# Fitting a minibinder to a MerR-type protein

This site on an HTH merR-type domain-containing protein from Nocardiaceae posed a mixed chemical problem. Its mostly helical surface placed nonpolar side chains among acids, arginines and exposed backbone groups, and a binder covering it had to make up for the water those polar groups would lose.

Target sequence: MGGTVRIGELSRITGASPRMLRHYENAGVLVPGRDANGYRHYRAEDIETVEDIRCLLASGLSLSEAHTMLHIVCGAPQTATDHDRAAVLAQLDERTRQLDTAIDRLRTEKANLLKLRAEVDAS

Starting minibinder, 88 residues: MDEEKAKKLIKKLKELKKEIEEIAESDEDPITKFKKVKKLSLIVYILIIKLIMVAGGDPEIRAIVDKIYNKVVKIKKKLRDKILEELQ

Folding the sequences together gives this model.
Amino acid sequence: MGGTVRIGELSRITGASPRMLRHYENAGVLVPGRDANGYRHYRAEDIETVEDIRCLLASGLSLSEAHTMLHIVCGAPQTATDHDRAAVLAQLDERTRQLDTAIDRLRTEKANLLKLRAEVDAS
Amino acid sequence: MDEEKAKKLIKKLKELKKEIEEIAESDEDPITKFKKVKKLSLIVYILIIKLIMVAGGDPEIRAIVDKIYNKVVKIKKKLRDKILEELQ
Repeated sequence: MGGTVRIGELSRITGASPRMLRHYENAGVLVPGRDANGYRHYRAEDIETVEDIRCLLASGLSLSEAHTMLHIVCGAPQTATDHDRAAVLAQLDERTRQLDTAIDRLRTEKANLLKLRAEVDAS
Repeated sequence: MDEEKAKKLIKKLKELKKEIEEIAESDEDPITKFKKVKKLSLIVYILIIKLIMVAGGDPEIRAIVDKIYNKVVKIKKKLRDKILEELQ
């Protein structure tokens, strides 16, 4: 298990601000323990959990999606059910499709703006 | 079972394991190493999911997966523990 850390130490190690760490806590992703004095403390495993969530978020997943995937992707993927493994891959595929659609929309908006700019320049 | 697809995934998994081992042995500080290893570990775990889906219950494939998984977990734990020790 190793030692415990306070919110400031967890923030420094992971790069997640204390506000963001409280956001993860409120979303149920991170569950702090309490010491004898009632202060929040986090376990060594929470360092890994926070880093896993941040890696998934950096890959374009929402916090809700990352939370759903956490136990399967970042735990023990070889012991998960076939159903759960298929669900992870399907979720990644769906997010990719959503991002592709958003990219296509932005490309269209940019093309329309460049066309408008060209019309202005020709005037 | 798609043996060609499984072989490709195993090769990529072994390459990532080697990269993780090299980062762990590098001169970088423990927090930097940990972050790099966690990023690559995410890819490893997703590829393990894909490999198991392709190979099913093949015991030789599962043994390979278990070896890679256990090595990555051990490296992550060592880096995490080193970070905690340096907080002292």

All structures and binding effects here were computed, not measured. Each step altered the best design so far, called the incumbent, and was compared with it. Residues belong to the binder unless marked as the target's.

## Helix 2 and its neighbours

Step 1 combined Y45R and I83V, which seemed to hurt predicted binding. Y45, on binder helix 2, had rested against target V73, C74 and P77, while I83, on helix 3, had touched target I13. The variant could not be placed reliably. A charge in a largely nonpolar spot may have been costly, but so may the shortening at 83.

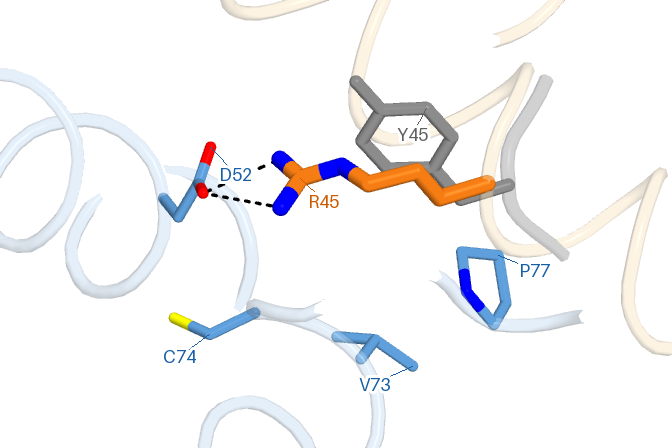
Y45R near target V73, C74 and P77, with the old side chain gray, the new one orange and target residues blue. The close-ups each come from a single predicted structure, whose polar contacts are dashed; only those that persist from model to model count as bonds in the text.

Under I52L, in step 2, interaction with the target was predicted to be about the same. Leucine, an isomer of isoleucine, met the same target residues, Q78 and R85. M53 picked up target D82 while V65 left target Q78, apparently an even trade. The starting design remained the incumbent.

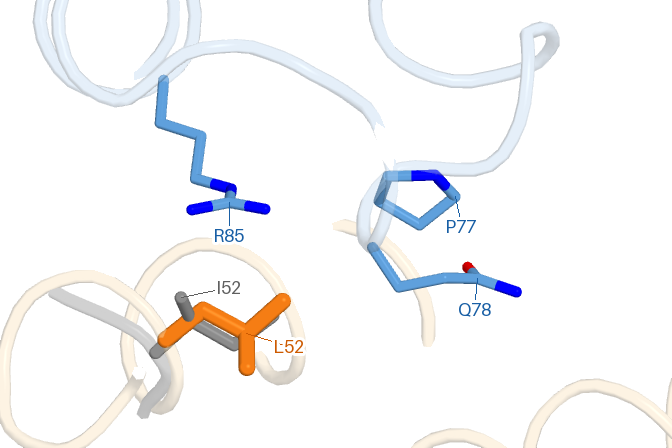
I52L beside target P77, Q78 and R85.

Step 3 paired I49D with R80N and was computed to be strongly unfavorable. I49 had nestled among target P77, R85, V88 and L89, and R80 had formed a salt bridge with target E48. No dependable pose emerged. Burying aspartate among mostly nonpolar groups was a plausible cause, even with an arginine nearby, though the changes were not separated.

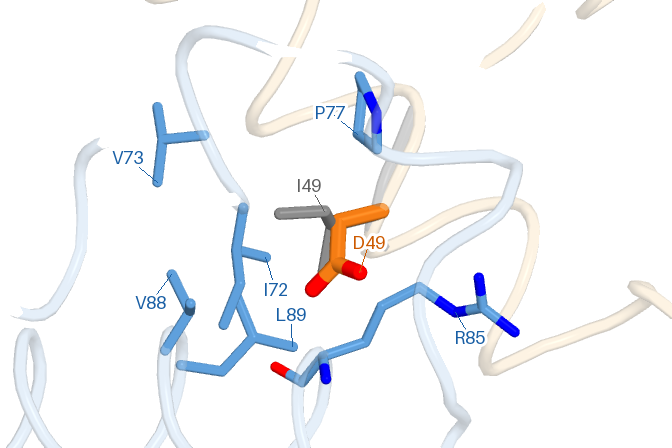
I49D laid onto the earlier pose, among target P77, R85, V88 and L89.

Following I31K, I46V and V65I in step 4, the complex showed impaired predicted binding. K31 still met target I13 and V46 still met target L92, but I65 only grazed target Q78. K35 lost target T14, M53 lost target A86, and K38 lost its salt bridge to target E48. These scattered losses singled out none of the changes.

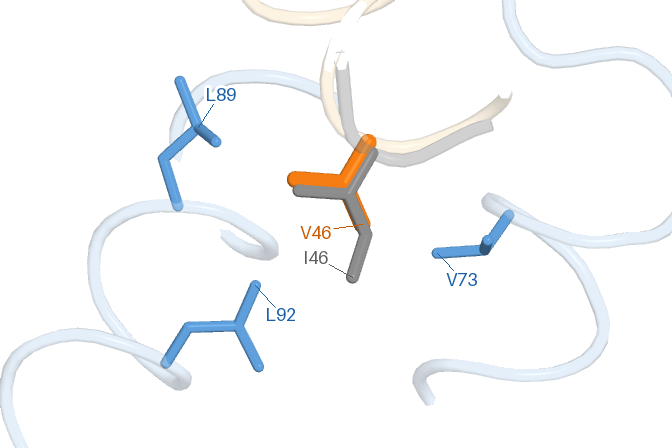
I46V near target V73, L89 and L92.

For Y45N, in step 5, predicted binding to the target was higher, and this variant became the incumbent. Asparagine gave up the tyrosine's contact with target C74, kept target V73 and P77, and formed a hydrogen bond to the backbone of target V73. A short, neutral amide probably suited this spot because even a nonpolar residue offers a polar partner in its backbone.

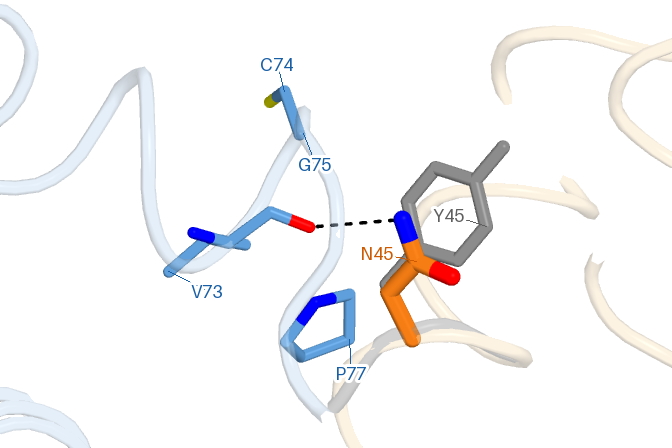
Y45N beside target V73, C74, G75 and P77.

## Around the target's acidic patch

Step 6 modelled K35Y, which appeared to impair binding. In the incumbent, K35 had hydrogen-bonded to the backbone of target I13 and T14. Tyrosine lay against target R54 instead, and although K39 gained target C55, the bridge from K38 to target E48 disappeared. The rigid ring probably could not reach the backbone as the flexible lysine had.

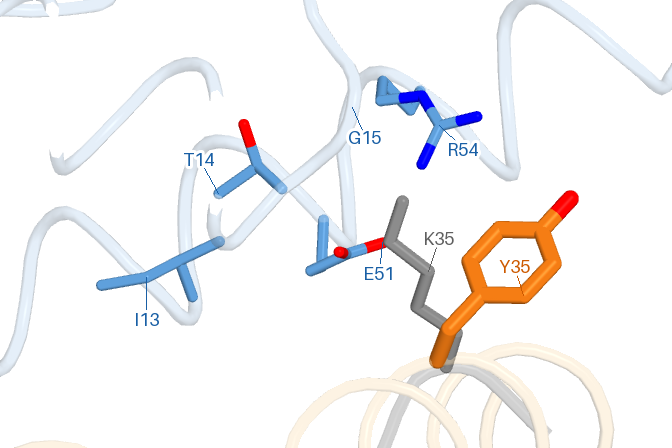
K35Y among target I13, T14, E51 and R54.

Step 7 brought K38R, I48L and I49G, which seemed to hurt predicted binding badly. Arginine preserved the lysine's salt bridges to target E48 and D52. However, L48 lost the isoleucine's hold on target P77, and G49 merely brushed target R85 where I49 had been well surrounded. Glycine leaves a gap and tends to destabilize helices, making it a likely but unproven contributor.

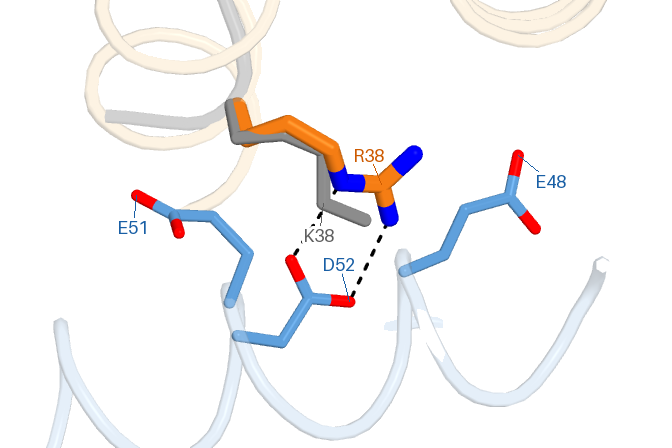
K38R facing target E48, E51 and D52.

## The target's turn from V73 to Q78

Under N45Y, M53Q and R62N, in step 8, interaction was predicted to be disfavoured. Restoring tyrosine removed the hydrogen bond to the backbone of target V73, reversing step 5. Q53 touched target L89 in place of target R85 and A86, and N62 lost the arginine's faint contact with target Q78. The reversal probably explained part of the decline, leaving the other changes unresolved.

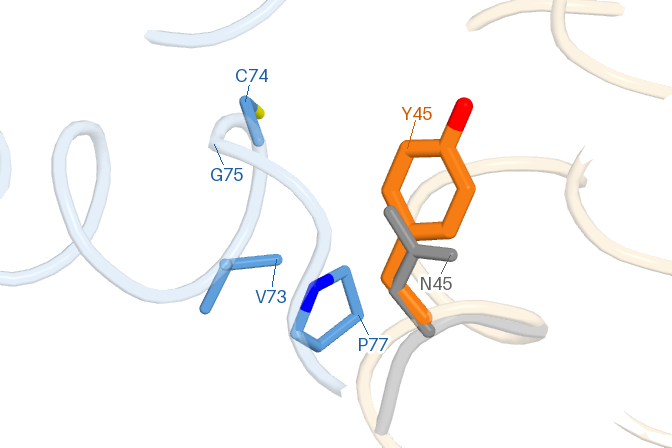
N45Y beside target V73, C74, G75 and P77.

Step 9 joined I48Y to Y69S and was computed to be unfavorable. Y69 had lain along target G75 through Q78 and hydrogen-bonded to the backbone of target G75, whereas serine scarcely reached target Q78. Y48 kept target P77 and added target Q78, which I52 and V65 both left. A ring at 48 apparently did not replace the one removed at 69.

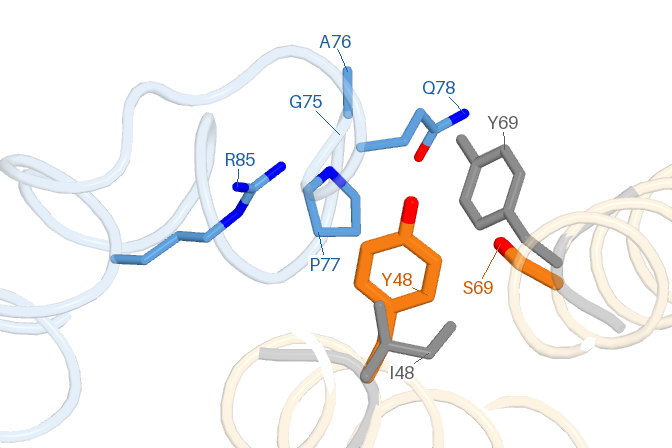
Y69S and I48Y around target G75, A76, P77 and Q78.

Following K38W and Y69W in step 10, the complex showed improved predicted binding, and both changes joined N45 in the incumbent. W38 gave up the lysine's salt bridges but lay across target E48, E51 and D52, hydrogen-bonding to the last. W69 retained the bond to the backbone of target G75, and K35 gained a salt bridge to target E51. Tryptophan offers a broad face together with a hydrogen-bond donor, which may have suited both places, but neither change was tested alone.

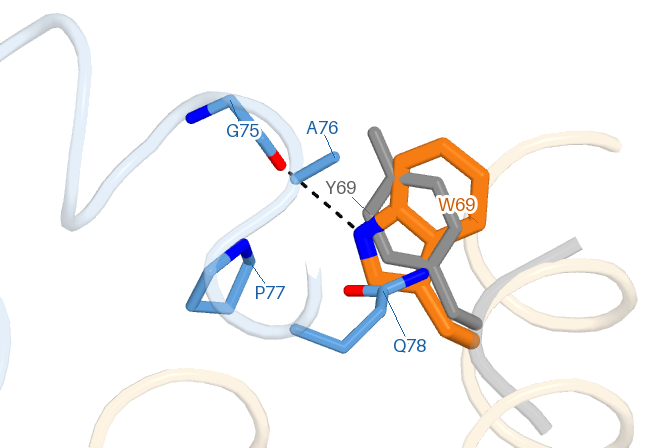
Y69W along target G75, A76, P77 and Q78.

## The end of helix 3 and the interface margins

For I52L, R80I and L87I, in step 11, predicted binding was higher, and all three were carried forward. I80 surrendered the arginine's salt bridge to target E48 but added target I47 to its packing against target A44 and E48. Position 87 shifted from target V5 and E9 to target I13, while L52 kept the same partners. Since I52L had been neutral earlier, better nonpolar fit along helix 3 was a reasonable inference.

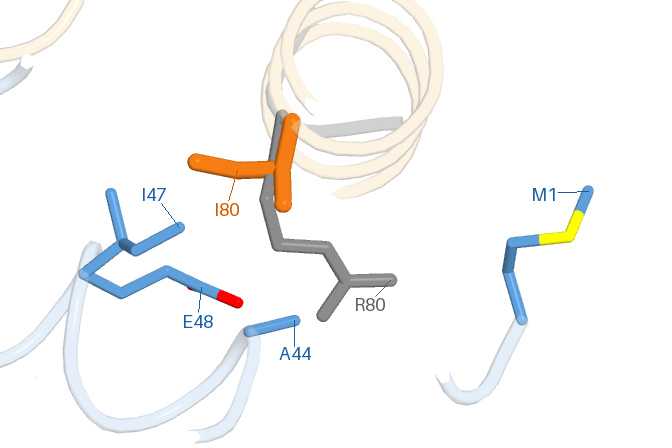
R80I near target A44, I47 and E48.

What was modelled in step 12 was I80L with E85P, and it appeared to impair binding. Leucine retained target E48 but lost target A44 and I47. Position 85 had no stable target contact before or after. Proline lacks the backbone NH that a helix uses for hydrogen bonding, so a disturbed helix, a poorer fit at 80, or both could have been responsible.

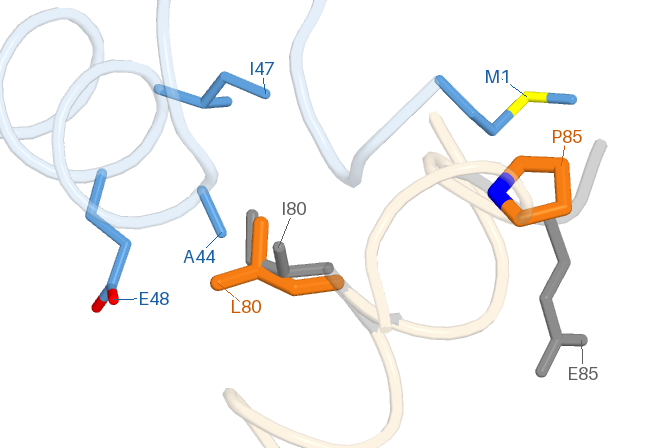
I80L and E85P with target A44, I47 and E48.

Step 13 introduced I48K and I87V, which seemed to hurt predicted binding. K48 stayed against target P77 and added a hydrogen bond to target Q78, while V87 exchanged target I13 for target V5 and E9. W69 also lost its bond to the backbone of target G75. The new hydrogen bond evidently did not outweigh the costs of the pair.

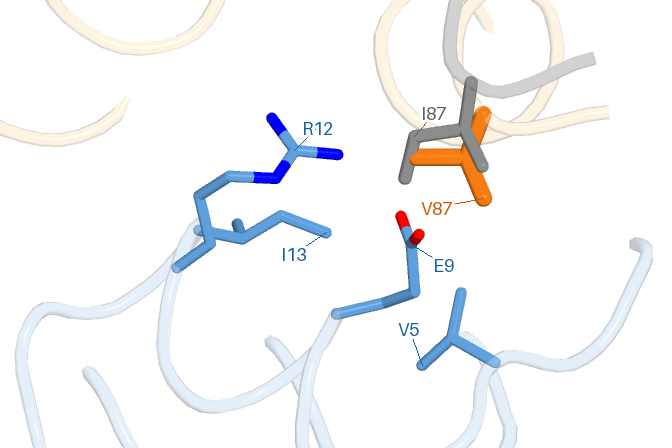
I87V near target V5, E9, R12 and I13.

Under I48Y and K77R, in step 14, interaction was predicted to be heavily disfavoured. I48 had touched target P77, and the binder's K77 had formed a salt bridge with target E48. The variant's placement was too uncertain for contacts to explain the result. Tyrosine at 48 had also featured in step 9 and may have been too bulky, but it was never tried alone.

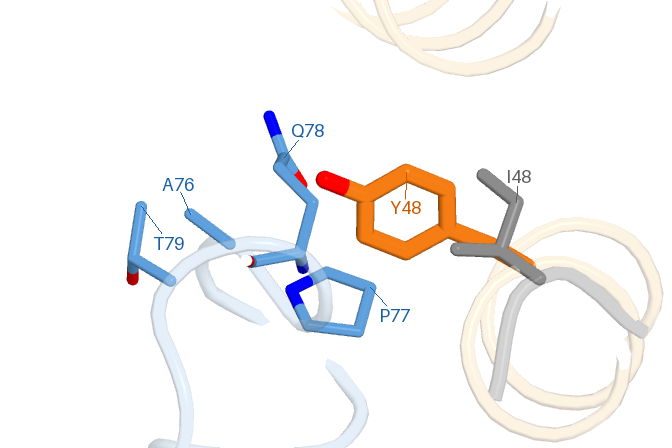
I48Y laid onto the earlier pose, near target A76, P77 and Q78.

## The central contacts and their flanks

Step 15 combined L42M with L52R and was computed to be highly unfavorable. L42 had sat against target C55 and L56, and L52 against target Q78 and R85. No trustworthy arrangement of the complex was found. Arginine at 52 may have been repelled by target R85, although a poor fit of the more flexible methionine was also possible.

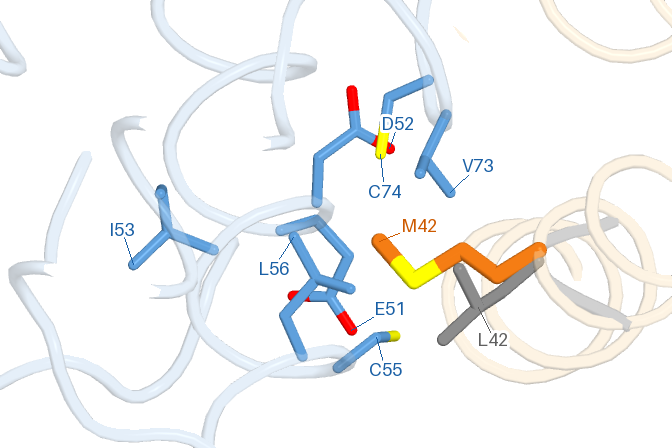
L42M laid onto the earlier pose, near target C55, L56 and V73.

Following W69E in step 16, the complex showed greatly impaired predicted binding. Tryptophan had covered target A76, P77 and Q78 while bonding to the backbone of target G75, and the glutamate variant had no convincing pose. This lone change showed how sensitive position 69 was. Glutamate probably fell short because it has neither an aromatic face nor, when charged, a side-chain donor for a backbone carbonyl.

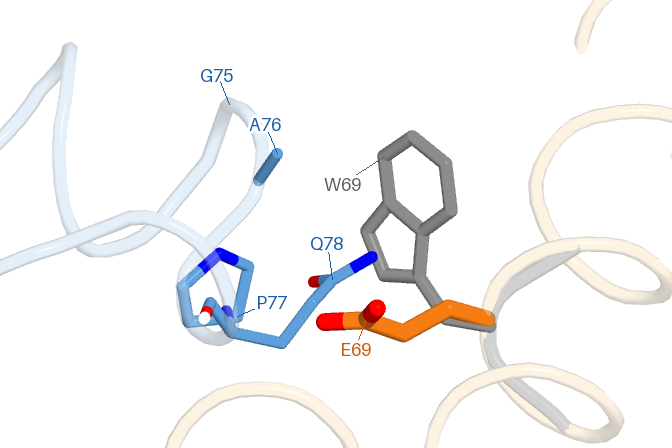
W69E laid onto the earlier pose, beside target G75, A76, P77 and Q78.

For W38I, I49A and W69Y, in step 17, predicted binding was much lower. I38 kept target E48 and E51 but lost both packing and hydrogen bonding with target D52. A49 retained target R85 but no longer reached target V73, P77 or L89. Tyrosine preserved the contacts at 69, including the backbone bond, so suspicion fell mainly on the smaller side chains at 38 and 49.

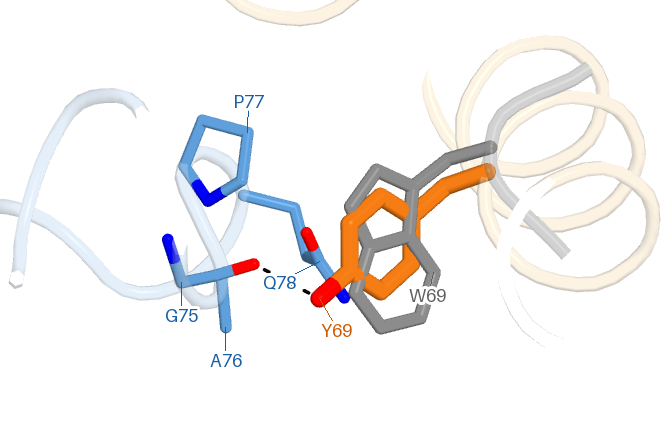
W69Y along target G75, A76, P77 and Q78.

Step 18 modelled M53L, which appeared to leave binding essentially unaffected. Leucine kept the methionine's contacts with target D82, R85 and A86 and also reached target L89. Either nonpolar side chain seemed adequate, and the extra contact brought no clear benefit. The incumbent kept M53.

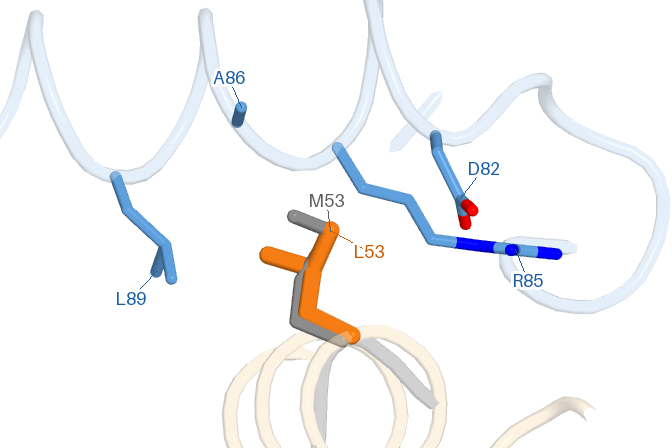
M53L among target D82, R85, A86 and L89.

Step 19 made I46R, W69Y and K77A, which seemed to hurt predicted binding severely. I46 had lain against target V73 and L92, W69 had covered the turn, and K77 had paired with target E48. The variant could not be positioned with confidence. Because tyrosine had fitted at 69 before, the likelier causes were a charge in the nonpolar setting of 46 and the missing salt bridge.

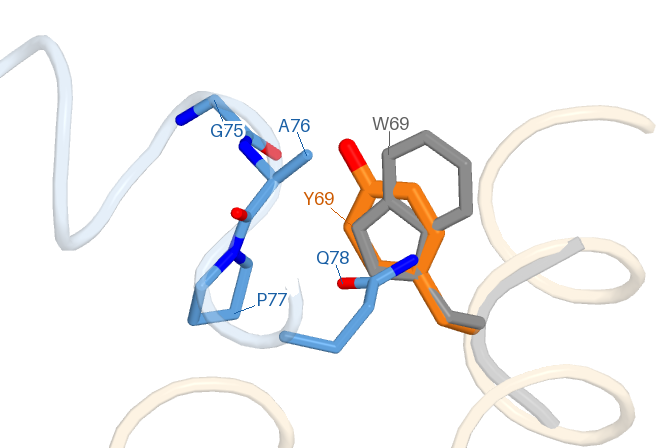
W69Y laid onto the earlier pose, beside target G75, A76, P77 and Q78.

## The whole interface

The best design was the incumbent from step 11, carrying K38W, Y45N, I52L, Y69W, R80I and L87I. It was predicted to bind far better than the starting design, and its interface was modelled with confidence.

Final sequence: MDEEKAKKLIKKLKELKKEIEEIAESDEDPITKFKKVWKLSLIVNILIIKLLMVAGGDPEIRAIVDKIWNKVVKIKKKLIDKILEEIQ

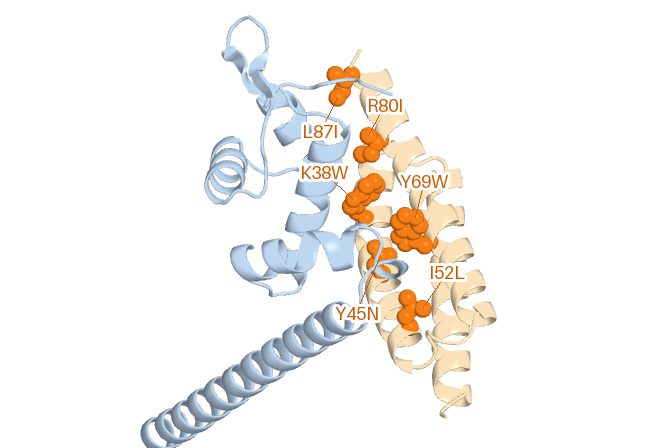
The final complex, with the target pale blue, the binder pale orange and side chains that differ from the start as orange spheres.

The predictions favored side chains able to hydrogen-bond to the target's backbone, and single changes gave the clearest evidence here. These were lysine at binder position 35 for target T14, asparagine at 45 for target V73, and an aromatic donor, tryptophan or tyrosine, at 69 for target G75.

Around those anchors, they favored nonpolar packing by L42, I46, I48 and I49 on helix 2 and by I80 and I87 on helix 3, with W38 across the acidic patch and K77 pairing with target E48. These preferences were less certain because they came from combined changes. Position 52 accepted isoleucine or leucine, and 53 accepted methionine or leucine.

The predictions argued against tyrosine at 35 and glutamate at 69. More tentatively, they argued against charges at 45, 46, 48, 49 or 52, very small side chains at 49 or 69, tyrosine at 48, and proline in helix 3. Overall, they favored close packing joined to well-placed hydrogen bonds, even where that meant giving up a salt bridge.